# Mutating a minibinder against a bacterial ASCH domain protein

Target, a bacterial ASCH domain-containing protein: MKILSIKQPWAWLIVEGLKDVENRTWYTNFRGKFLVHAGKSFDDLGYYYLLHWGNTKEKKAISEMLPSKSDFYKGGIVGISEVVNCVTKSESIWFEGPFGFMLGESRPLDFIPLKGKLGFFESEELKIFTAKSCKILKDNSVKIAEDEMMEGGTGGSRE

Starting minibinder, 89 residues: MSKAEELEAILLEELGNPSEEAKKLAAEAKAAVEKAEAAGKKVYVKDLLKVNKAALKVLDDEDLNKFFAGMTKFENKYGINPFGKDMRS

Modelled complex:
Amino acid sequence: MKILSIKQPWAWLIVEGLKDVENRTWYTNFRGKFLVHAGKSFDDLGYYYLLHWGNTKEKKAISEMLPSKSDFYKGGIVGISEVVNCVTKSESIWFEGPFGFMLGESRPLDFIPLKGKLGFFESEELKIFTAKSCKILKDNSVKIAEDEMMEGGTGGSRE
Amino acid sequence: MSKAEELEAILLEELGNPSEEAKKLAAEAKAAVEKAEAAGKKVYVKDLLKVNKAALKVLDDEDLNKFFAGMTKFENKYGINPFGKDMRS
């Protein structure tokens, strides 16, 4: 599965389903699911703008939902999303351009530490993990769901 | 009052009792707007980028919250889009 590194707080907004566009300077033909990797860098300027940008009810709600700056996970996988299109124009409040990756269904995942890379990349460790999880879910979906729920009762690390 | 003077006034009002560093940043923000206007340009987020980055380096979190409260008030008033240029809906 492909992975894309995204700075916080933007990665959090994506995996929480609040941000439906990822802006890039490059076009992609990639379509499909990808793991959202939160980079080690934090976008401090973006964070402070988000805290105060509310000139509509929607924007105010997003400002109020933001975690404290220290509560963001960084340097690993934080969720999953989907690229459904790559556009040069959009009415989304999140579109900056010049290219926007239009995002499908997004959700958070338990944190998995991982070194980031530029662009879409793959990780051999995560390929093995993802393939195992897919095969197990296909063949033993009820049993695997029970085992994973019993062991995955706690969220990712906050250290 | 000019846009530049208005920006400085908004920032100082939001900060309340600003430190000398915060006063200098407010003056730099004013100067950035003055420079863009003297060049016959509309003010864009990029014209304020240098002062905003400097604020991140010198102000504590309390003053950063106040500074960006004032900065976003100014930017919203004049249609300056902090996340997208002329394509923000």

The site centred on a target helix carrying Asp44, Leu45, Tyr48, Tyr49 and Leu50, with His52 and Trp53 in the following loop and Trp10 nearby. The binder covered this largely aromatic surface with helix 3, helix 4 and its C-terminal loop. All structures and outcomes here came from modelling, and none was checked by experiment.

Each step was compared with the template, the best design up to that point. Target residues are marked as such; all others are the binder's.

## Helices 3 and 4 and the C-terminal loop

Step 1 combined Leu56Ile, Leu64Phe, Met71Phe and Asn76Tyr, and was predicted to bind far worse. Leu56 in helix 3 had rested against target Asp44, Leu45 and Tyr48, and Leu64 in helix 4 against that same tyrosine; the other two positions were peripheral. The variant could not be placed reliably. Added aromatic bulk may have crowded helix 4, but no single mutation could be blamed.

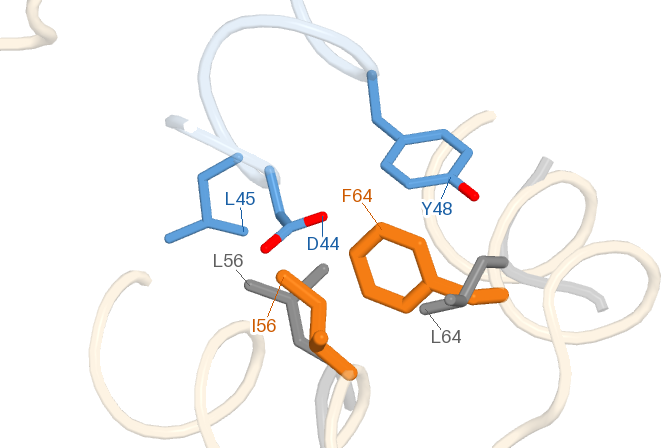
Leu56Ile and Leu64Phe beside target Asp44, Leu45 and Tyr48, with old side chains gray, new ones orange and target residues blue. Throughout, dashed lines are the polar contacts of just the one model drawn; a bond that most other predictions lack is treated as absent in the text.

Asn65Asp with Phe83Leu, step 2, was predicted to diminish binding sharply. Asn65 in helix 4 had shared a backbone hydrogen bond with target His52, while Phe83 in the loop had nestled among target Trp10, Tyr49, Leu50 and Trp53. No dependable complex emerged, though leucine would plausibly fill that pocket less well than a flat ring.

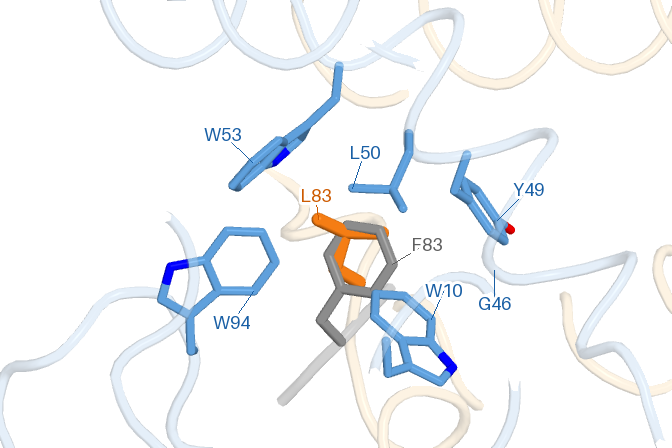
Phe83Leu among target Trp10, Tyr49, Leu50 and Trp53.

In step 3, Asn52His, Asp61Tyr, Gly84Trp and Arg88His gave a design predicted to bind worse. Asn52 in helix 3 had hydrogen-bonded to target Tyr49, and Asp61 in helix 4 to target Tyr48; the loop positions had only grazed the target. Larger rings may have upset those bonds, but the new arrangement was uncertain.

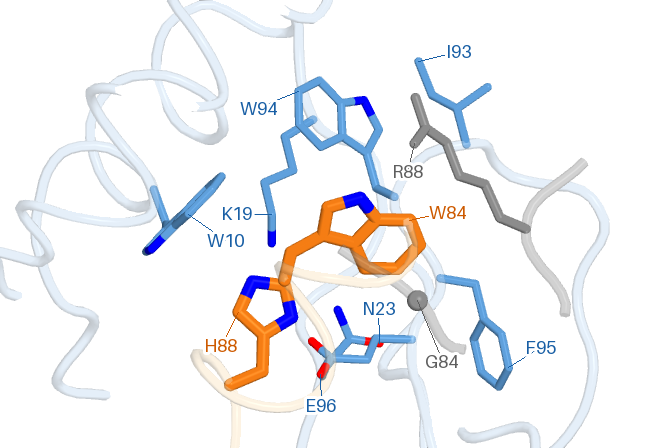
Arg88His and Gly84Trp, overlaid on the template's pose, near target Ile93, Trp94, Phe95 and Glu96.

Step 4 paired Asn52His with Met71Leu and was predicted to diminish binding. Met71 in helix 4 had merely brushed target Tyr49, so histidine failing to reproduce the Asn52 hydrogen bond was a reasonable suspicion. There was no trustworthy structure to confirm it.

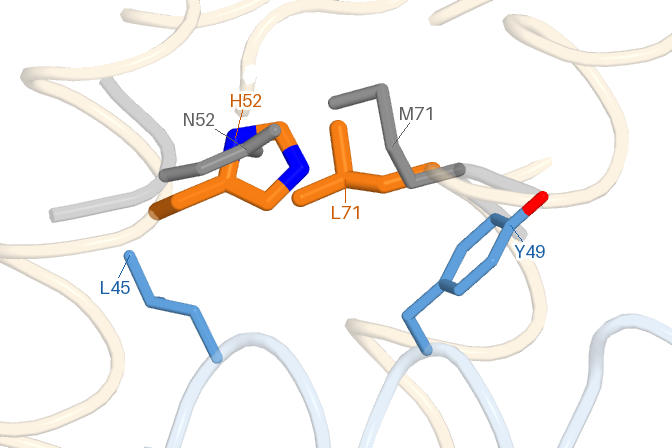
Asn52His and Met71Leu beside target Leu45 and Tyr49.

With Leu56Arg and Arg88Ser, step 5 was predicted to bind much worse. Its placement was unresolved, but Arg88 had only skimmed target Ile93. The likelier cost was a long, charged side chain where Leu56 had covered target Leu45 and Tyr48.

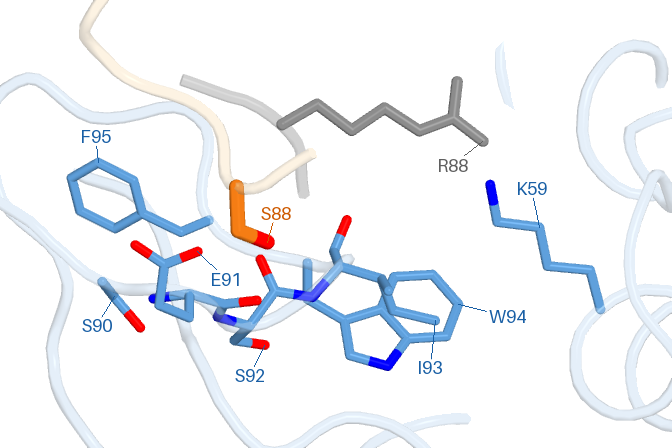
Arg88Ser, overlaid on the template's pose, near target Ser92, Ile93 and Trp94.

Step 6, Leu64Ala plus Phe83Leu, was predicted to diminish binding greatly. Both mutations shrank hydrophobic side chains, one facing target Tyr48 and the other the pocket by target Trp10. Lost packing was a plausible cause, although the model settled on no clear complex.

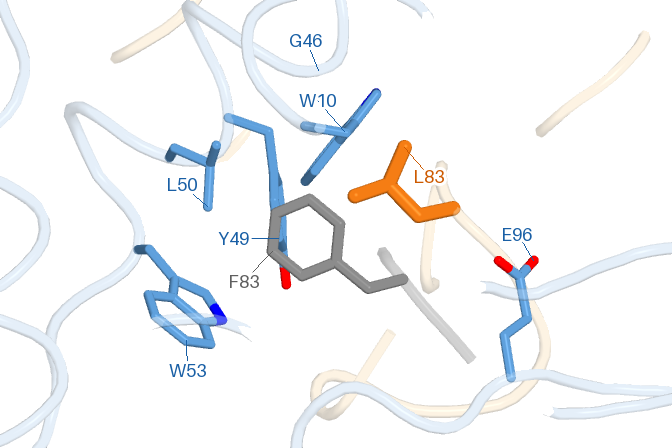
Phe83Leu with target Trp10, Gly46, Tyr49, Leu50 and Trp53.

## Around target Tyr49 and His52

Step 7 put Ala69Asn and Glu75Leu into the still unchanged starting design and was predicted to boost binding, making this the new template. Both positions lay in helix 4. Ala69 had leaned on target His52, and Glu75 had packed against and hydrogen-bonded to target Tyr49, yet their replacements hardly reached those residues.

Instead, the binder shifted. Val45 met target Tyr49, Asn65 and Phe68 settled against target His52, and Asp61 lost its bond to target Tyr48. The benefit may have come from this reseating, a reason to look beyond the mutated residues.

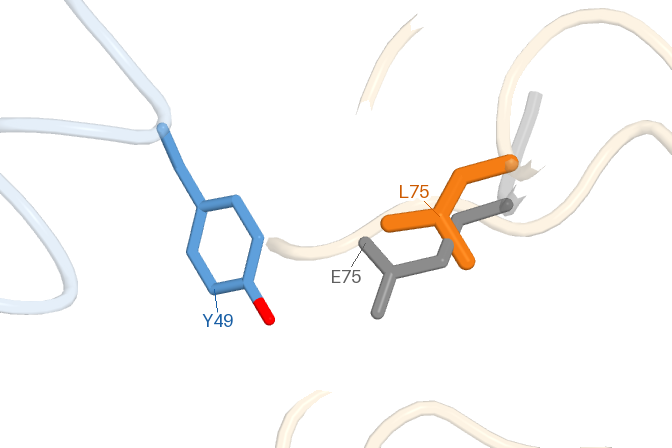
Glu75Leu next to target Tyr49.

Leu49Tyr, Asn65Thr, Asn69Asp and Met71Arg made up step 8, which was predicted to bind far worse. Asn65 had both packed against and hydrogen-bonded to target His52, whereas the other three made glancing contacts. A shorter, branched threonine might have missed that histidine, but without a reliable structure the new charges and tyrosine were suspects too.

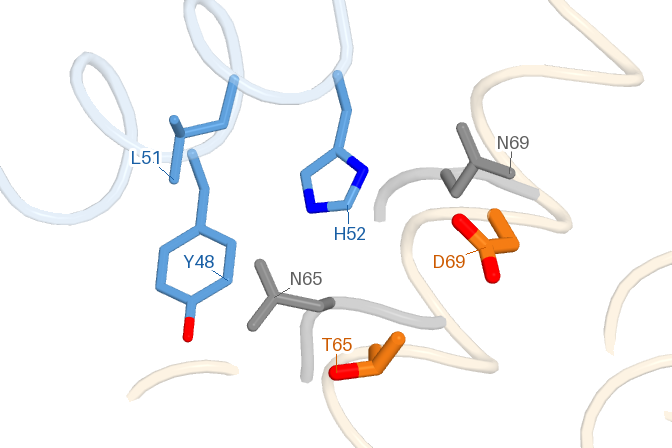
Asn65Thr and Asn69Asp near target Tyr48, Leu51 and His52.

Step 9 introduced Ala38Lys, Thr72Asn, Asn81Asp and Met87Phe. It was predicted to bind better, and all four were carried forward. In helix 4, Thr72 had hydrogen-bonded to the backbone of target His52; Asn72 still lay against that residue, but its longer amide side chain bonded to the backbone of target Tyr48 and Tyr49. In the loop, a scarcely engaged Asn81 became an aspartate forming a salt bridge with target Lys59.

Lys38 in helix 2 and Phe87 in the loop had no lasting target contact. Elsewhere, Asn76 met target Gly54, while Asn65 and Phe68 released target His52. The new polar contacts offered the simplest explanation, though neither mutation was tested alone.

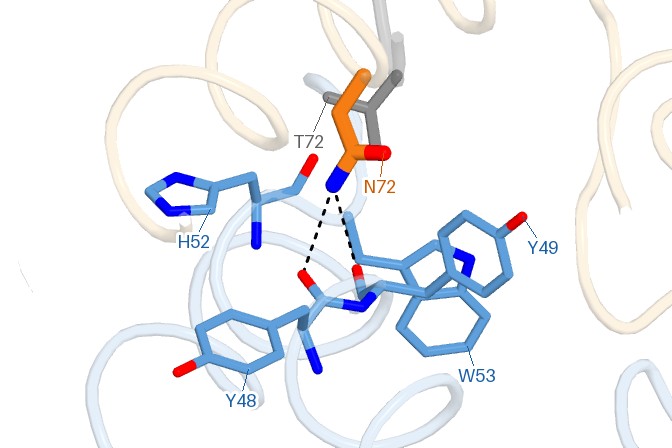
Thr72Asn with target Tyr48, Tyr49, His52 and Trp53.

## The target's Leu45 patch and Trp10 pocket

Leu56Phe and Pro82Phe, step 10, were predicted to diminish binding severely. Leu56 had fitted against target Asp44, Leu45 and Tyr48, and Pro82 against target Tyr49 and Trp53. The binding geometry became uncertain. A ring may have been too large at 56, or losing proline may have loosened the loop beside Phe83.

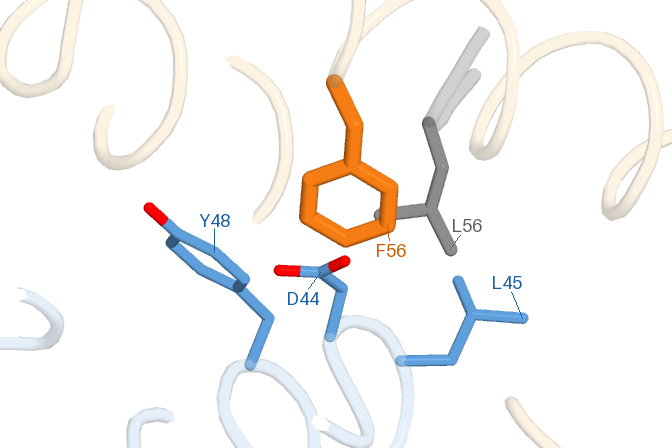
Leu56Phe beside target Asp44, Leu45 and Tyr48.

Step 11, with Asn76Gln and Phe83Asn, was predicted to bind much worse. Asn76 had lain against target Gly54, and Phe83 had filled the space between target Trp10, Gly46, Tyr49, Leu50 and Trp53. No convincing complex resulted; a small polar amide was probably a poor match for that hydrophobic pocket.

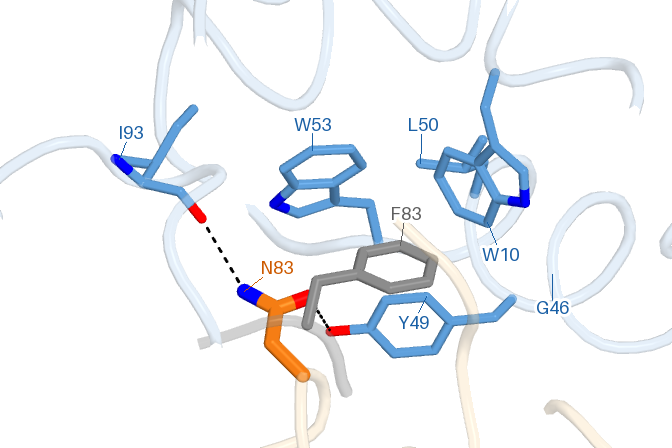
Phe83Asn among target Trp10, Gly46, Tyr49, Leu50 and Trp53.

In step 12, Leu48Val and Leu49Glu were predicted to boost binding, and both joined the template. Their own contacts in helix 3 did not explain why: before and after, position 48 stayed off the target and position 49 only grazed target Leu45. Nearby Lys53 did begin packing against that leucine, suggesting an indirect effect.

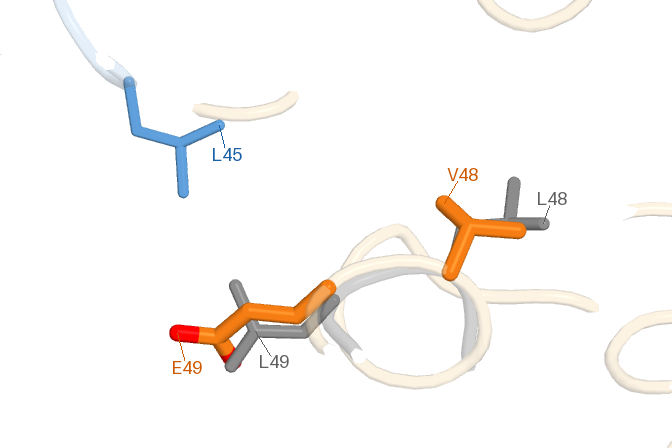
Leu49Glu and Leu48Val with target Leu45.

## Along target Tyr48, Tyr49 and His52

Step 13 brought Leu56Val, Leu64Ala, Asn65Gln and Asn69Arg, and was predicted to bind about as well as the template, which was retained. Val56 and Ala64 kept the leucines' contacts. Gln65 packed against target Tyr48 and Leu51, which Asn65 had only brushed, and Asp61 regained its bond to target Tyr48. Arg69 stayed against target His52 but lacked the hydrogen bond Asn69 had by then acquired.

Gains and losses may have cancelled. The tolerance of Ala64 also pointed toward Phe83Leu as the trouble in step 6, albeit on a different template.

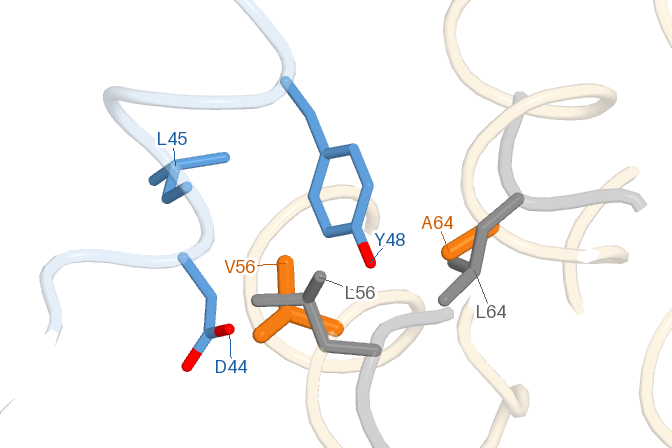
Leu56Val and Leu64Ala beside target Asp44, Leu45 and Tyr48.

Asn69Ala and Leu75Glu, step 14, restored two starting residues and were predicted to diminish binding steeply. Ala69 lost the hydrogen bond and most contact with target His52. Leu75 had come to rest on target Tyr49, but Glu75 found no steady partner.

The starting hydrogen bonds of Asp61 and Asn65 returned, and Phe68 met target His52, yet Asn72 lost its bonds to the target backbone and Asn76 its bond to the backbone of target His52. Asn69 and Leu75 together thus seemed to hold helix 4 where those asparagines could engage.

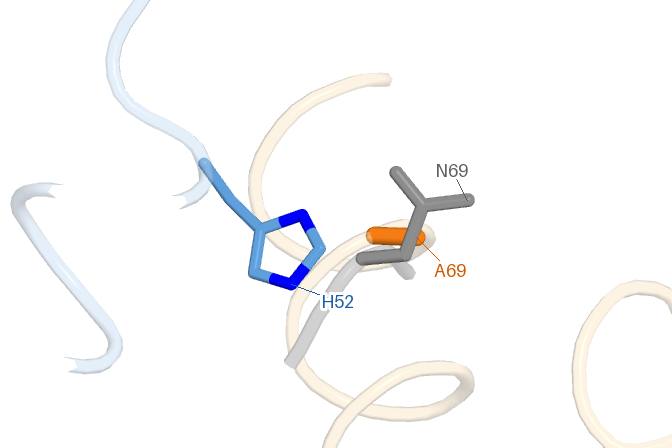
Asn69Ala next to target His52.

Step 15 combined Asn52Gly with Leu75Glu and was predicted to bind far worse. Both old side chains had engaged target Tyr49, Asn52 by hydrogen bonding and Leu75 by packing. Glycine could also have destabilised helix 3, but no reliable structure was available to separate these possibilities.

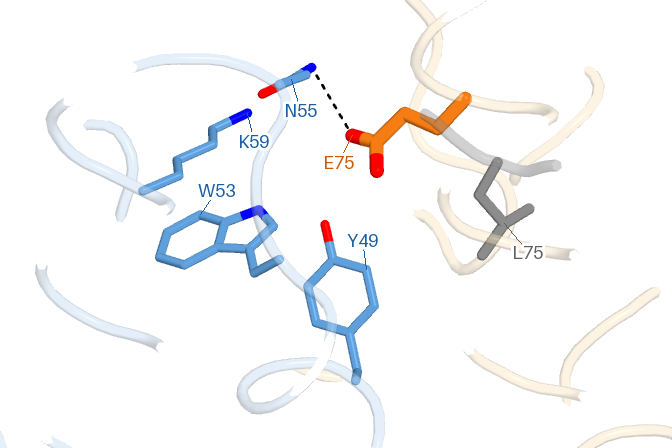
Leu75Glu near target Tyr49, Trp53, Asn55 and Lys59.

## The whole interface

The best design came from step 12 and was predicted to bind far better than the start, with a confidently modelled interface. It carried Ala38Lys, Leu48Val, Leu49Glu, Ala69Asn, Thr72Asn, Glu75Leu, Asn81Asp and Met87Phe.

Final sequence: MSKAEELEAILLEELGNPSEEAKKLAAEAKAAVEKAEKAGKKVYVKDVEKVNKAALKVLDDEDLNKFFNGMNKFLNKYGIDPFGKDFRS

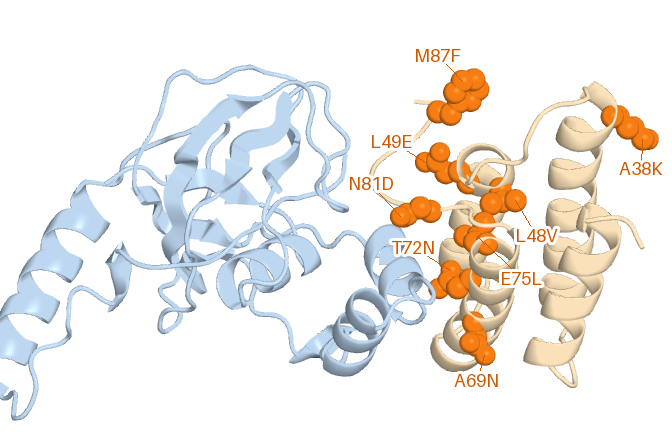
The final complex, with the target pale blue, the binder pale orange and side chains that differ from the start as orange spheres.

The predictions favored hydrophobic cover over target Leu45, Tyr48 and Tyr49, supplied by Val45, Leu56, Leu64, Phe68 and Leu75, with Pro82 and an aromatic Phe83 by target Trp53. Valine at 56 and alanine at 64 were tolerated in one combination. Around that core, they favored asparagines at 52 for target Tyr49, at 69 for target His52, and at 72 and 76 for the target backbone, plus an acid at 81 facing target Lys59.

With the caution that mutations always came in groups, the predictions argued against replacing Phe83 with leucine or asparagine, replacing Asn52 with histidine or glycine, putting isoleucine, phenylalanine or arginine at 56, and returning glutamate to 75.